# Side-chain swaps in a nanobody against a DUF4352 domain-containing protein

The target is a DUF4352 domain-containing protein from Streptomyces griseofuscus.

Target sequence: MGAKKVINDGANDVHLVIQAAEYEQPYKGPQPQKPEDFQGGDVWATIYVKVCNLSGPDISVSQTPWSLEYADGTSIEVTGSTGGDMPKPEFPMDRAVEAGRCAAGLIAYPVPSDKKPERVVYAPDGLDPVEWAADK

Starting nanobody (VHH), numbered sequentially along the chain: DVQLQASGGGSVQAGGSLRLSCVASQNILSFNLMGWYRQVPGSQRERVALISSVFTNYAGSVEGRFTISRDNAKNSIYLQMNNLKPEDSAVYYCRAVRLLAYWGQGTQVTVSS

In silico complex, binder last:
């Protein structure tokens, strides 16, 4: 966790610096009530992420390409809930980021309380996945 | 290049229903996120509904009344709008997102009391 990683997509003239800076389980700040059973977890966990657009066209950032992967091969994705009591500062679900600008914030996941993910994965459409080992 | 063609707008009385359609020129499975935004003159576009492979998301003002859906075979997303209110009157825009993002042309929805 914390390493800055560079993405260069020359085909679309996209140049990014991305970072999964922190993993927290359970999340201890202001948050919604415990995840519902249909959401698949016992507690909220968060990642703090940053995406910087170095040069080229505007990009759109989202929570959707960020996931948690477990040693057993399962993954946990966002619930799609935004705003309200979700952990703040909240990483955008859909925001344009101009060249020279960044977006940063928290993404929340409903996770099992008794295990931790092996890694955080960033896999935007059409790019090879980028990974960070999660802290235990 | 990605093109999005929105349709289905029109005029309706309060309490009525409309269904918006958006057809993409590319396979919609290639987008991380698609959705609908709306704009009233003098305001910024506001999110109405989003859809991905794993979730849907709604603005609080439309939740329970609007339903977003997609048909992968037709490269289309839809917005079913029920129990329409005058405050739902706006130009509705289709949006598709991967690292780059794309807008359709708007379709006007007008709800009279």
């Amino acid at each position: 966790m914390g390493a800055k990683k560079v993405i260069n997509d020359g085909a679309n003239d996209v140049h990014l610096v991305i970072q999964a800076a922190e993993y927290e389980q359970p999340y201890k700040g202001p948050q919604p009530q415990k995840p519902e059973d249909f959401q698949g977890g016992d507690v909220w966990a968060t990642i703090y992420v940053k995406v910087c657009n170095l040069s080229g066209p505007d990009i759109s950032v989202s929570q959707t390409p960020w996931s948690l992967e477990y040693a057993d091969g399962t993954s946990i994705e966002v619930t799609g809930s935004t705003g309200g009591d979700m952990p703040k500062p909240e990483f955008p679900m859909d925001r344009a980021v101009e060249a020279g600008r960044c977006a940063a914030g928290l993404i929340a996941y409903p996770v099992p309380s008794d295990k931790k993910p092996e890694r955080v994965v960033y896999a935007p459409d059409g790019l090879d996945p980028v990974e960070w080992a999660a802290d235990k | 290049d990605v093109q999005l063609q929105a349709s289905g707008g029109g005029s309706v009385q309060a309490g009525g229903s409309l269904r918006l359609s958006c057809v993409a020129s590319q396979n919609i499975l290639s987008f991380n996120l698609m959705g609908w935004y709306r704009q009233v003159p003098g305001s910024q576009r506001e999110r109405v509904a989003l859809i991905s492979s794993v979730f849907t998301n709604y603005a609080g003002s439309v939740e329970g009344r609007f339903t977003i859906s997609r048909d992968n075979a037709k490269n289309s997303i839809y917005l079913q709008m029920n129990n329409l209110k005058p405050e739902d009157s706006a130009v509705y825009y289709c949006r598709a997102v991967r690292l780059l993002a794309y807008w359709g042309q708007g379709t006007q929805v007008t709800v009279s009391s």

All structures and effects on binding described here are a prediction model's presumably reasonable guesses, and none has been measured.

## 1. N32I

The first round swaps the binder's Asn32, in CDR1, for isoleucine. The asparagine only grazes target Thr64, Pro65, Pro124 and Asp125.

The swap is predicted to strengthen binding, and this design becomes the running best. Ile32 packs against target Pro65 and Asp125, and its backbone forms a hydrogen bond to Thr64. A branched hydrocarbon probably suits the proline ring better than a polar amide does, and may help seat the backbone for that bond.

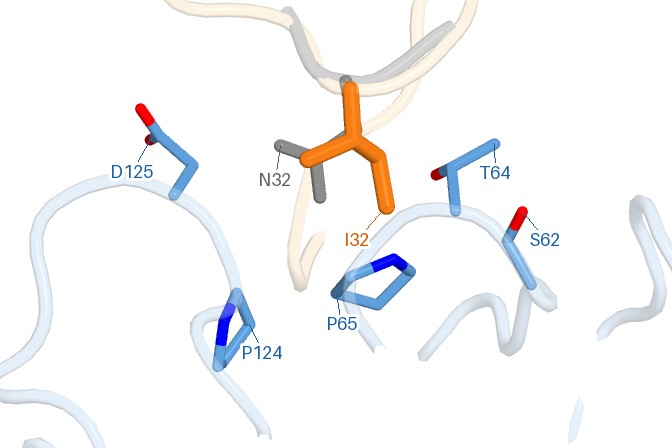
N32I beside target Ser62, Thr64, Pro65, Pro124 and Asp125, with the old side chain in gray, the new one in orange and the target's residues in blue. Only one of the repeated predictions is pictured each time, with dashes for its possible hydrogen bonds; the description keeps to bonds found in a majority of the models.

## 2. S52D

In the binder's CDR2, Ser52 becomes aspartate. The serine makes only marginal contact with target Thr64.

Binding is predicted to weaken greatly, so Ser52 stays. The variant has no reliable placement on the target, which leaves no contacts to interpret. One possibility is that a carboxylate is costly to bury here, on a target face that already carries the acidic Glu77 and Asp94.

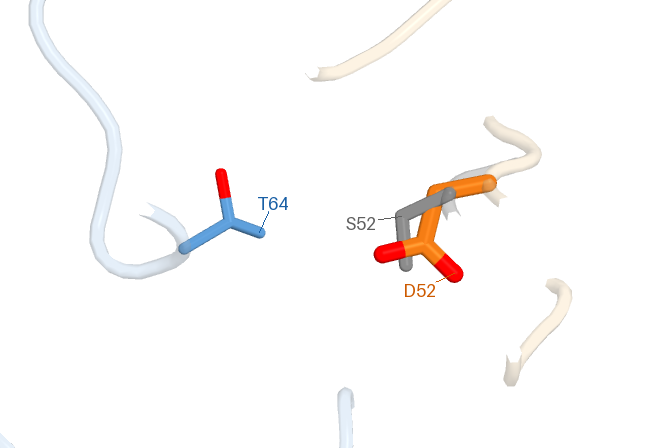
S52D shown with target Thr64.

## 3. L33Y and N57L

This round changes binder Leu33 in CDR1 to tyrosine and Asn57 in CDR2 to leucine. Leu33 rests against target Met93 and Asp94, while Asn57 forms a hydrogen bond to the backbone of target Gly80.

The pair is predicted to be strongly deleterious, and neither swap is kept. The complex cannot be modelled with confidence. Leucine cannot replace the amide's hydrogen bond, and tyrosine may be too large for the space at 33, but this round cannot assign the loss to either one.

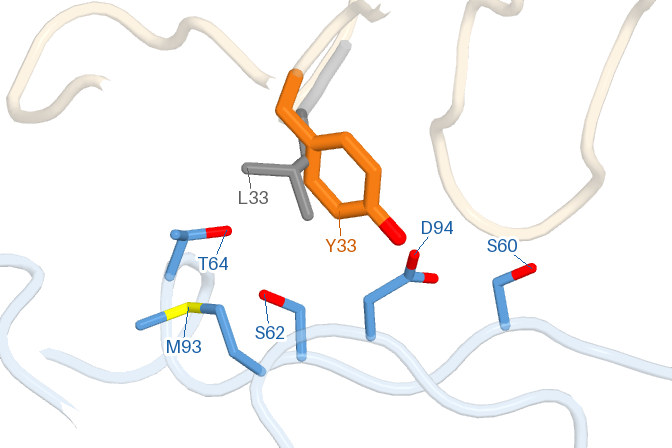
L33Y with target Ser60, Ser62, Thr64, Met93 and Asp94.

## 4. F55I

Binder Phe55, in CDR2, is replaced by isoleucine. Its ring lies across target Thr64, Met93 and the loop stretch formed by Val78, Thr79 and Gly80.

The change is predicted to be beneficial and is carried forward. Ile55 keeps the contacts with target Thr64, Val78, Thr79 and Gly80 but loses Met93, and binder Arg95 stops packing against target Asp94. These contacts alone do not explain the gain. A compact aliphatic group may simply fit against the loop more comfortably than a broad ring.

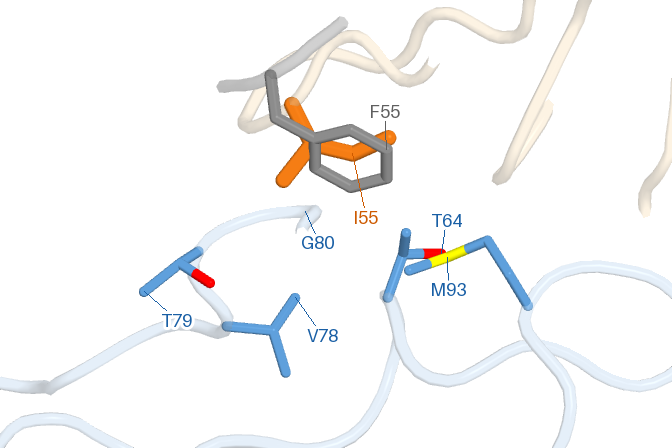
F55I among target Thr64, Val78, Thr79, Gly80 and Met93.

## 5. F31Y

Swapping binder Phe31 for tyrosine adds a hydroxyl to a CDR1 residue that has no consistent contact with the target.

This is predicted to weaken binding, and the running best keeps Phe31. Tyr31 just brushes target Asp125, while elsewhere binder Leu99 picks up packing against target Leu16. Neither accounts for the loss, though the hydroxyl might give up some solvation without finding a good hydrogen-bond partner.

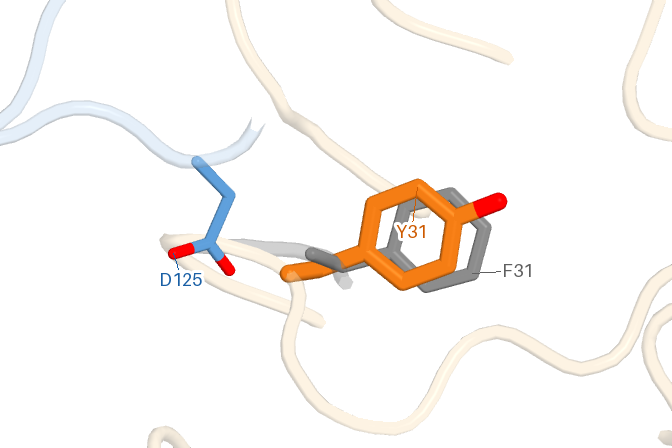
F31Y shown with target Asp125.

## 6. L33F

Binder Leu33 now becomes phenylalanine, with no other swap. In the running best, this CDR1 leucine packs against target Asp94.

The predicted effect is deleterious, so the leucine remains. Phe33 still touches target Asp94 and also reaches Ser62, but both are polar partners with little to offer a larger hydrophobic surface. An aromatic ring may also crowd this spot, which would be consistent with the tyrosine-containing pair in round 3.

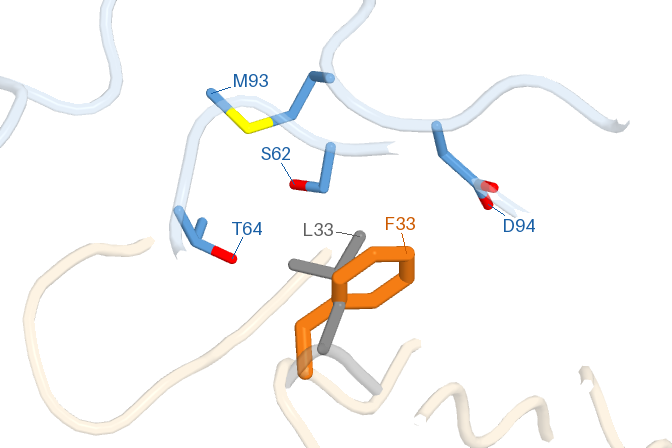
L33F with target Ser62, Thr64, Met93 and Asp94.

## 7. N57R

Arginine takes the place of binder Asn57 in CDR2. At this stage the asparagine forms hydrogen bonds to both the backbone of target Gly80 and target Thr82.

The swap is predicted to weaken binding sharply and is dropped. No dependable binding arrangement emerges for the variant. The likely difficulty is reach: a short amide fits between these partners, whereas arginine carries its polar group much farther from the backbone.

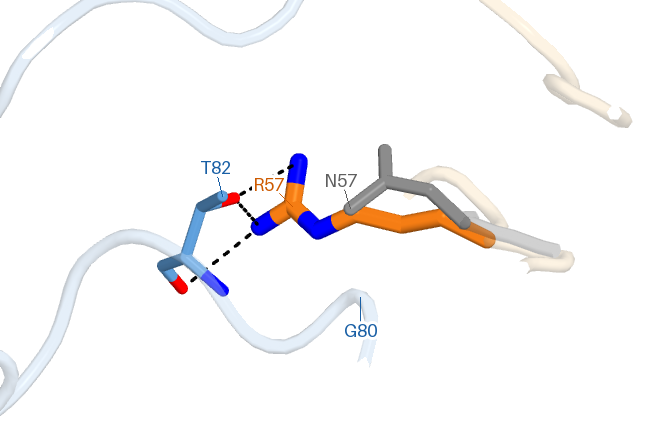
N57R shown with target Gly80 and Thr82.

## 8. V54E and I55T

Two neighbors in the binder's CDR2 change together, Val54 to glutamate and Ile55 to threonine. Val54 leans on target Glu77, and Ile55 covers target Thr64, Val78, Thr79 and Gly80.

Together they are predicted to be neutral, and the running best is unchanged. Glu54 still packs against target Glu77. Thr55 keeps only the packing on target Gly80, but forms hydrogen bonds to the backbone of Thr79 and Gly80. Those bonds may offset the lost packing and the closeness of two negative charges, although the separate effects are unknown.

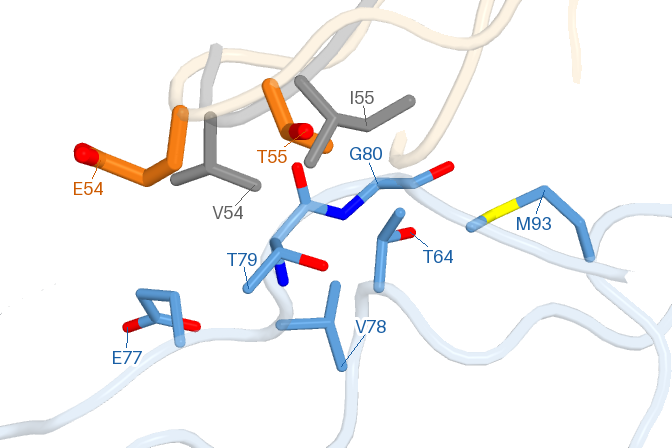
V54E and I55T with target Thr64, Glu77, Val78, Thr79, Gly80 and Met93.

## 9. V54K

Binder Val54, the CDR2 residue resting against target Glu77, is swapped for lysine.

Binding is predicted to strengthen, and Lys54 joins the running best. It retains the packing on target Glu77, adds a salt bridge to it, and forms a hydrogen bond to the backbone of target Thr64. Elsewhere, binder Leu50 and Ile55 gain packing on target Met93, and binder Arg95 regains it on Asp94. Charge pairing is the likely cause, since lysine can lay its hydrocarbon stem against the glutamate while its amine meets the carboxylate.

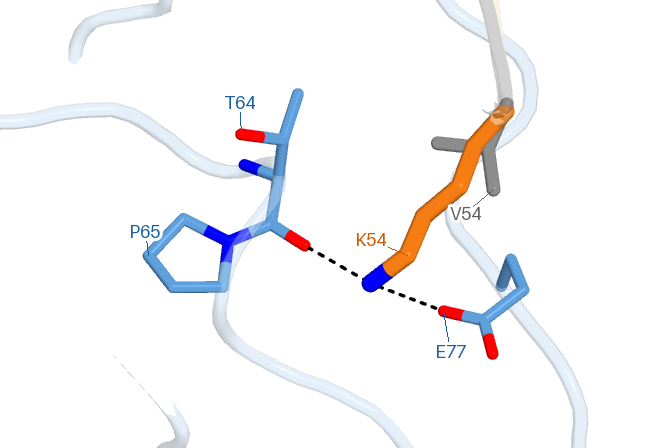
V54K with target Thr64, Pro65 and Glu77.

## 10. I55R

Next, binder Ile55 in CDR2 becomes arginine. The isoleucine currently contacts target Thr64, Val78, Thr79, Gly80 and Met93.

This swap is predicted to be highly deleterious, and Ile55 is retained. Arg55 forms a hydrogen bond to the backbone of target Val78 and packs against Thr79, but the rest of the old packing disappears. Binder Ser52 gains contact with target Thr64. Since the threonine-containing pair in round 8 is tolerated, the trouble is probably arginine's length and charge more than polarity as such.

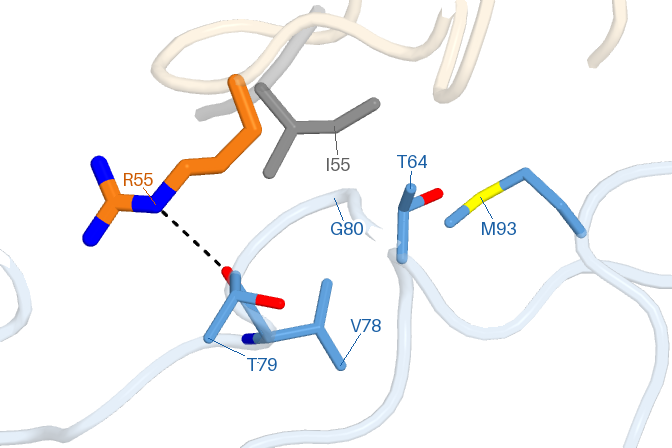
I55R among target Thr64, Val78, Thr79, Gly80 and Met93.

## 11. N57H

Histidine replaces binder Asn57, the CDR2 residue that forms hydrogen bonds to the target's Gly80 backbone and to Thr82.

A large weakening of binding is predicted, so the asparagine stays. His57 bonds to target Thr82 and packs against it, but the link to Gly80 is gone. The ring probably cannot match the geometry of the smaller amide. A need for that precise fit would also agree with the leucine and arginine variants.

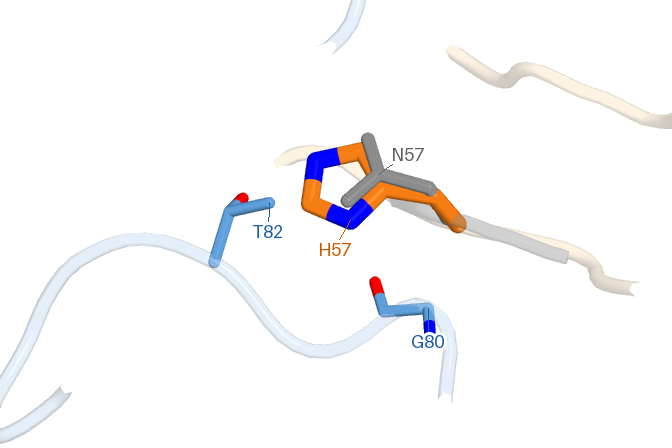
N57H beside target Gly80 and Thr82.

## 12. R95N

In CDR3, binder Arg95 is shortened to asparagine. The arginine forms a hydrogen bond to target Ser60, and engages target Asp94 through both packing and a salt bridge.

The change is predicted to weaken binding severely and is not kept. Asn95 makes only faint contact with target Asp94, and both the salt bridge and the Ser60 bond are lost. Asparagine appears to lack the length and positive charge needed to serve these two partners.

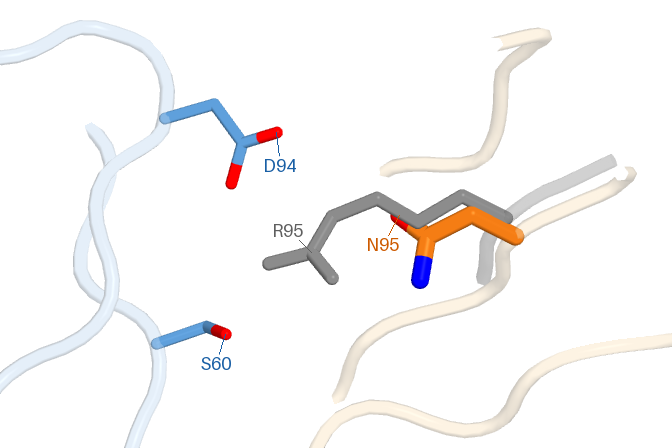
R95N with target Ser60 and Asp94.

## 13. R98H

Another CDR3 arginine of the binder, Arg98, becomes histidine. It has only glancing contact with target Ser60 and Asp125.

The swap is predicted to be neutral, and the running best keeps Arg98. His98 in turn only skims target Asn12. Neither side chain engages the target firmly, which probably explains why this arginine is so much easier to replace than Arg95.

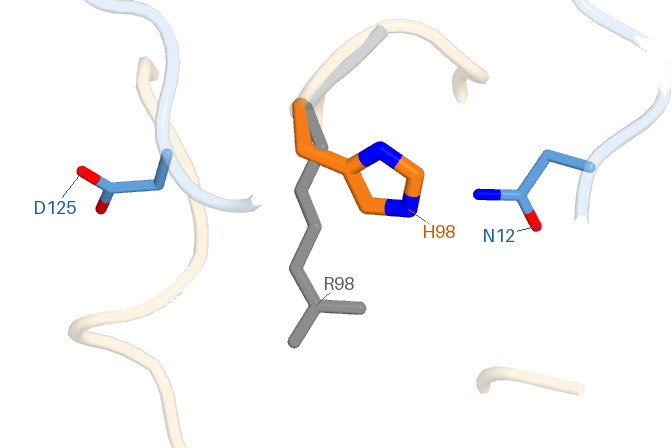
R98H shown with target Asn12 and Asp125.

## 14. L29S and L99F

This round swaps binder Leu29 in CDR1 for serine and Leu99 in CDR3 for phenylalanine. Leu29 has no lasting target contact. Leu99 packs against target Pro124 and Leu127, and shares a backbone-to-backbone hydrogen bond with target Ser60.

The pair is predicted to be beneficial, and both swaps enter the running best. Phe99 preserves the leucine's contacts and extends to Ile7, Val14 and Leu16 on the target's strands, while Ser29 merely grazes target Asp125. Fuller occupation of this hydrophobic patch is a plausible reason, but neither swap is tested alone, so the credit belongs to the pair.

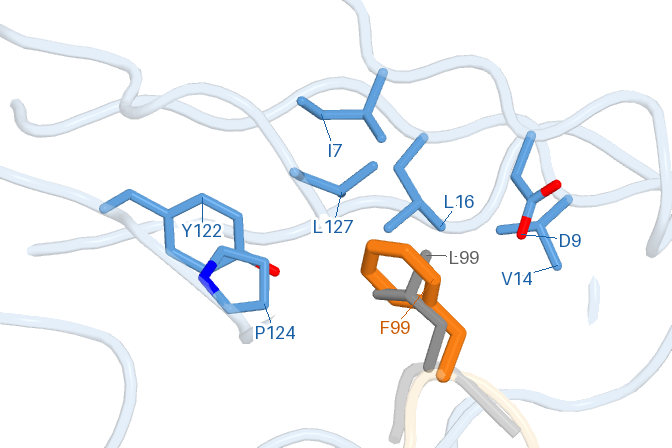
L99F among target Ile7, Asp9, Val14, Leu16, Tyr122, Pro124 and Leu127.

## 15. I32Q and L100K

Binder Ile32 in CDR1 becomes glutamine, and Leu100 in CDR3 becomes lysine. Ile32 now packs against target Pro65 and Pro124, with its backbone bonded to Thr64. Leu100 lies against target Asn12 and Pro57.

Binding is predicted to stay about the same, and neither swap is adopted. Gln32 trades the isoleucine's contacts for a hydrogen bond to the backbone of target Asp125, and Lys100 keeps only target Pro57. Binder Phe99 loses target Ile7 and Leu16 but gains Asn12, and binder Asn57 gains target Met93. The gains and losses may roughly cancel.

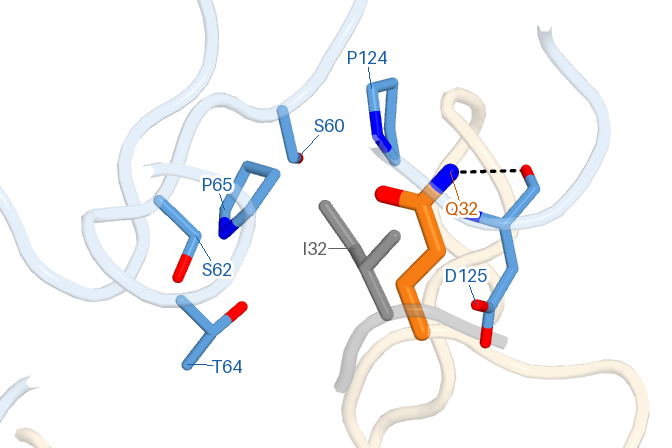
I32Q with target Ser60, Ser62, Thr64, Pro65, Pro124 and Asp125.

## 16. I32Q

Here the binder's I32Q swap is made alone, again replacing an isoleucine that touches target Pro65 and Pro124 and bonds through its backbone to Thr64.

By itself it is predicted to be deleterious, so Ile32 stays. Gln32 keeps only the packing on target Pro65. Binder Arg95 also loses packing on target Asp94, as does binder Phe99 on target Ile7. As in round 1, a hydrophobic side chain seems to suit these prolines better than an amide. The comparison with round 15 suggests that L100K compensates when Gln32 is present, though its effect alongside Ile32 is untested.

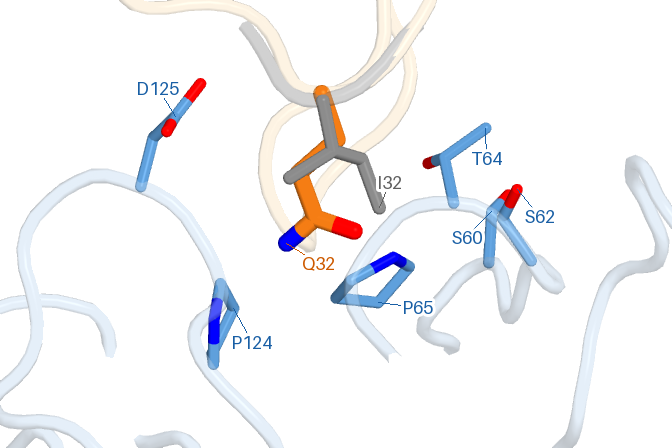
I32Q beside target Ser60, Ser62, Thr64, Pro65, Pro124 and Asp125.

## The overall best and what the target favors

The overall best is the design from round 14, carrying L29S, N32I, V54K, F55I and L99F. Together these swaps are predicted to strengthen binding greatly over the start, and the interface is modelled with confidence.

Final sequence: DVQLQASGGGSVQAGGSLRLSCVASQNISSFILMGWYRQVPGSQRERVALISSKITNYAGSVEGRFTISRDNAKNSIYLQMNNLKPEDSAVYYCRAVRFLAYWGQGTQVTVSS

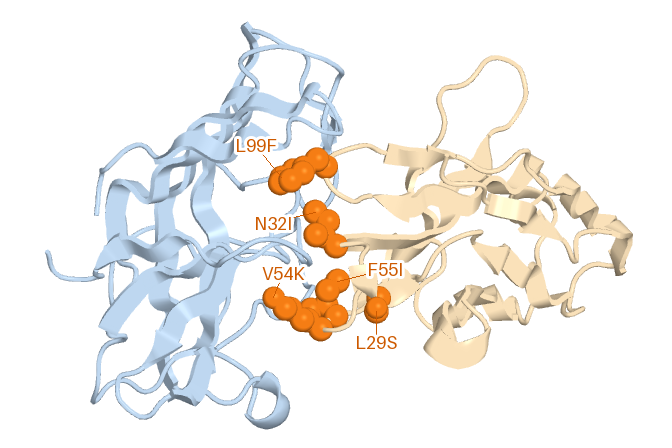
The whole final complex, with the target in pale blue, the binder in pale orange and the side chains that differ from the start as orange spheres.

The predictions favor positive charges that can reach the target's acids: binder Lys54 at target Glu77, and binder Arg95 at target Asp94. Binder Leu33 and the framework's Tyr37 also engage that aspartate. At binder position 57, they favor asparagine's short amide, bonded to target Gly80 and Thr82.

They also favor hydrophobic side chains sized to each site. Isoleucine suits binder position 32, against target Pro65 and Pro124, and position 55, against the target's Val78 to Gly80 loop and Met93. Phenylalanine at binder position 99, introduced together with Ser29, covers the patch formed by target Ile7, Val14, Leu16, Pro124 and Leu127.

On the binder, the predictions argue against tyrosine at 31, amides at 32, aromatic rings at 33, aspartate at 52 and arginine at 55, and against giving up either Asn57 or Arg95.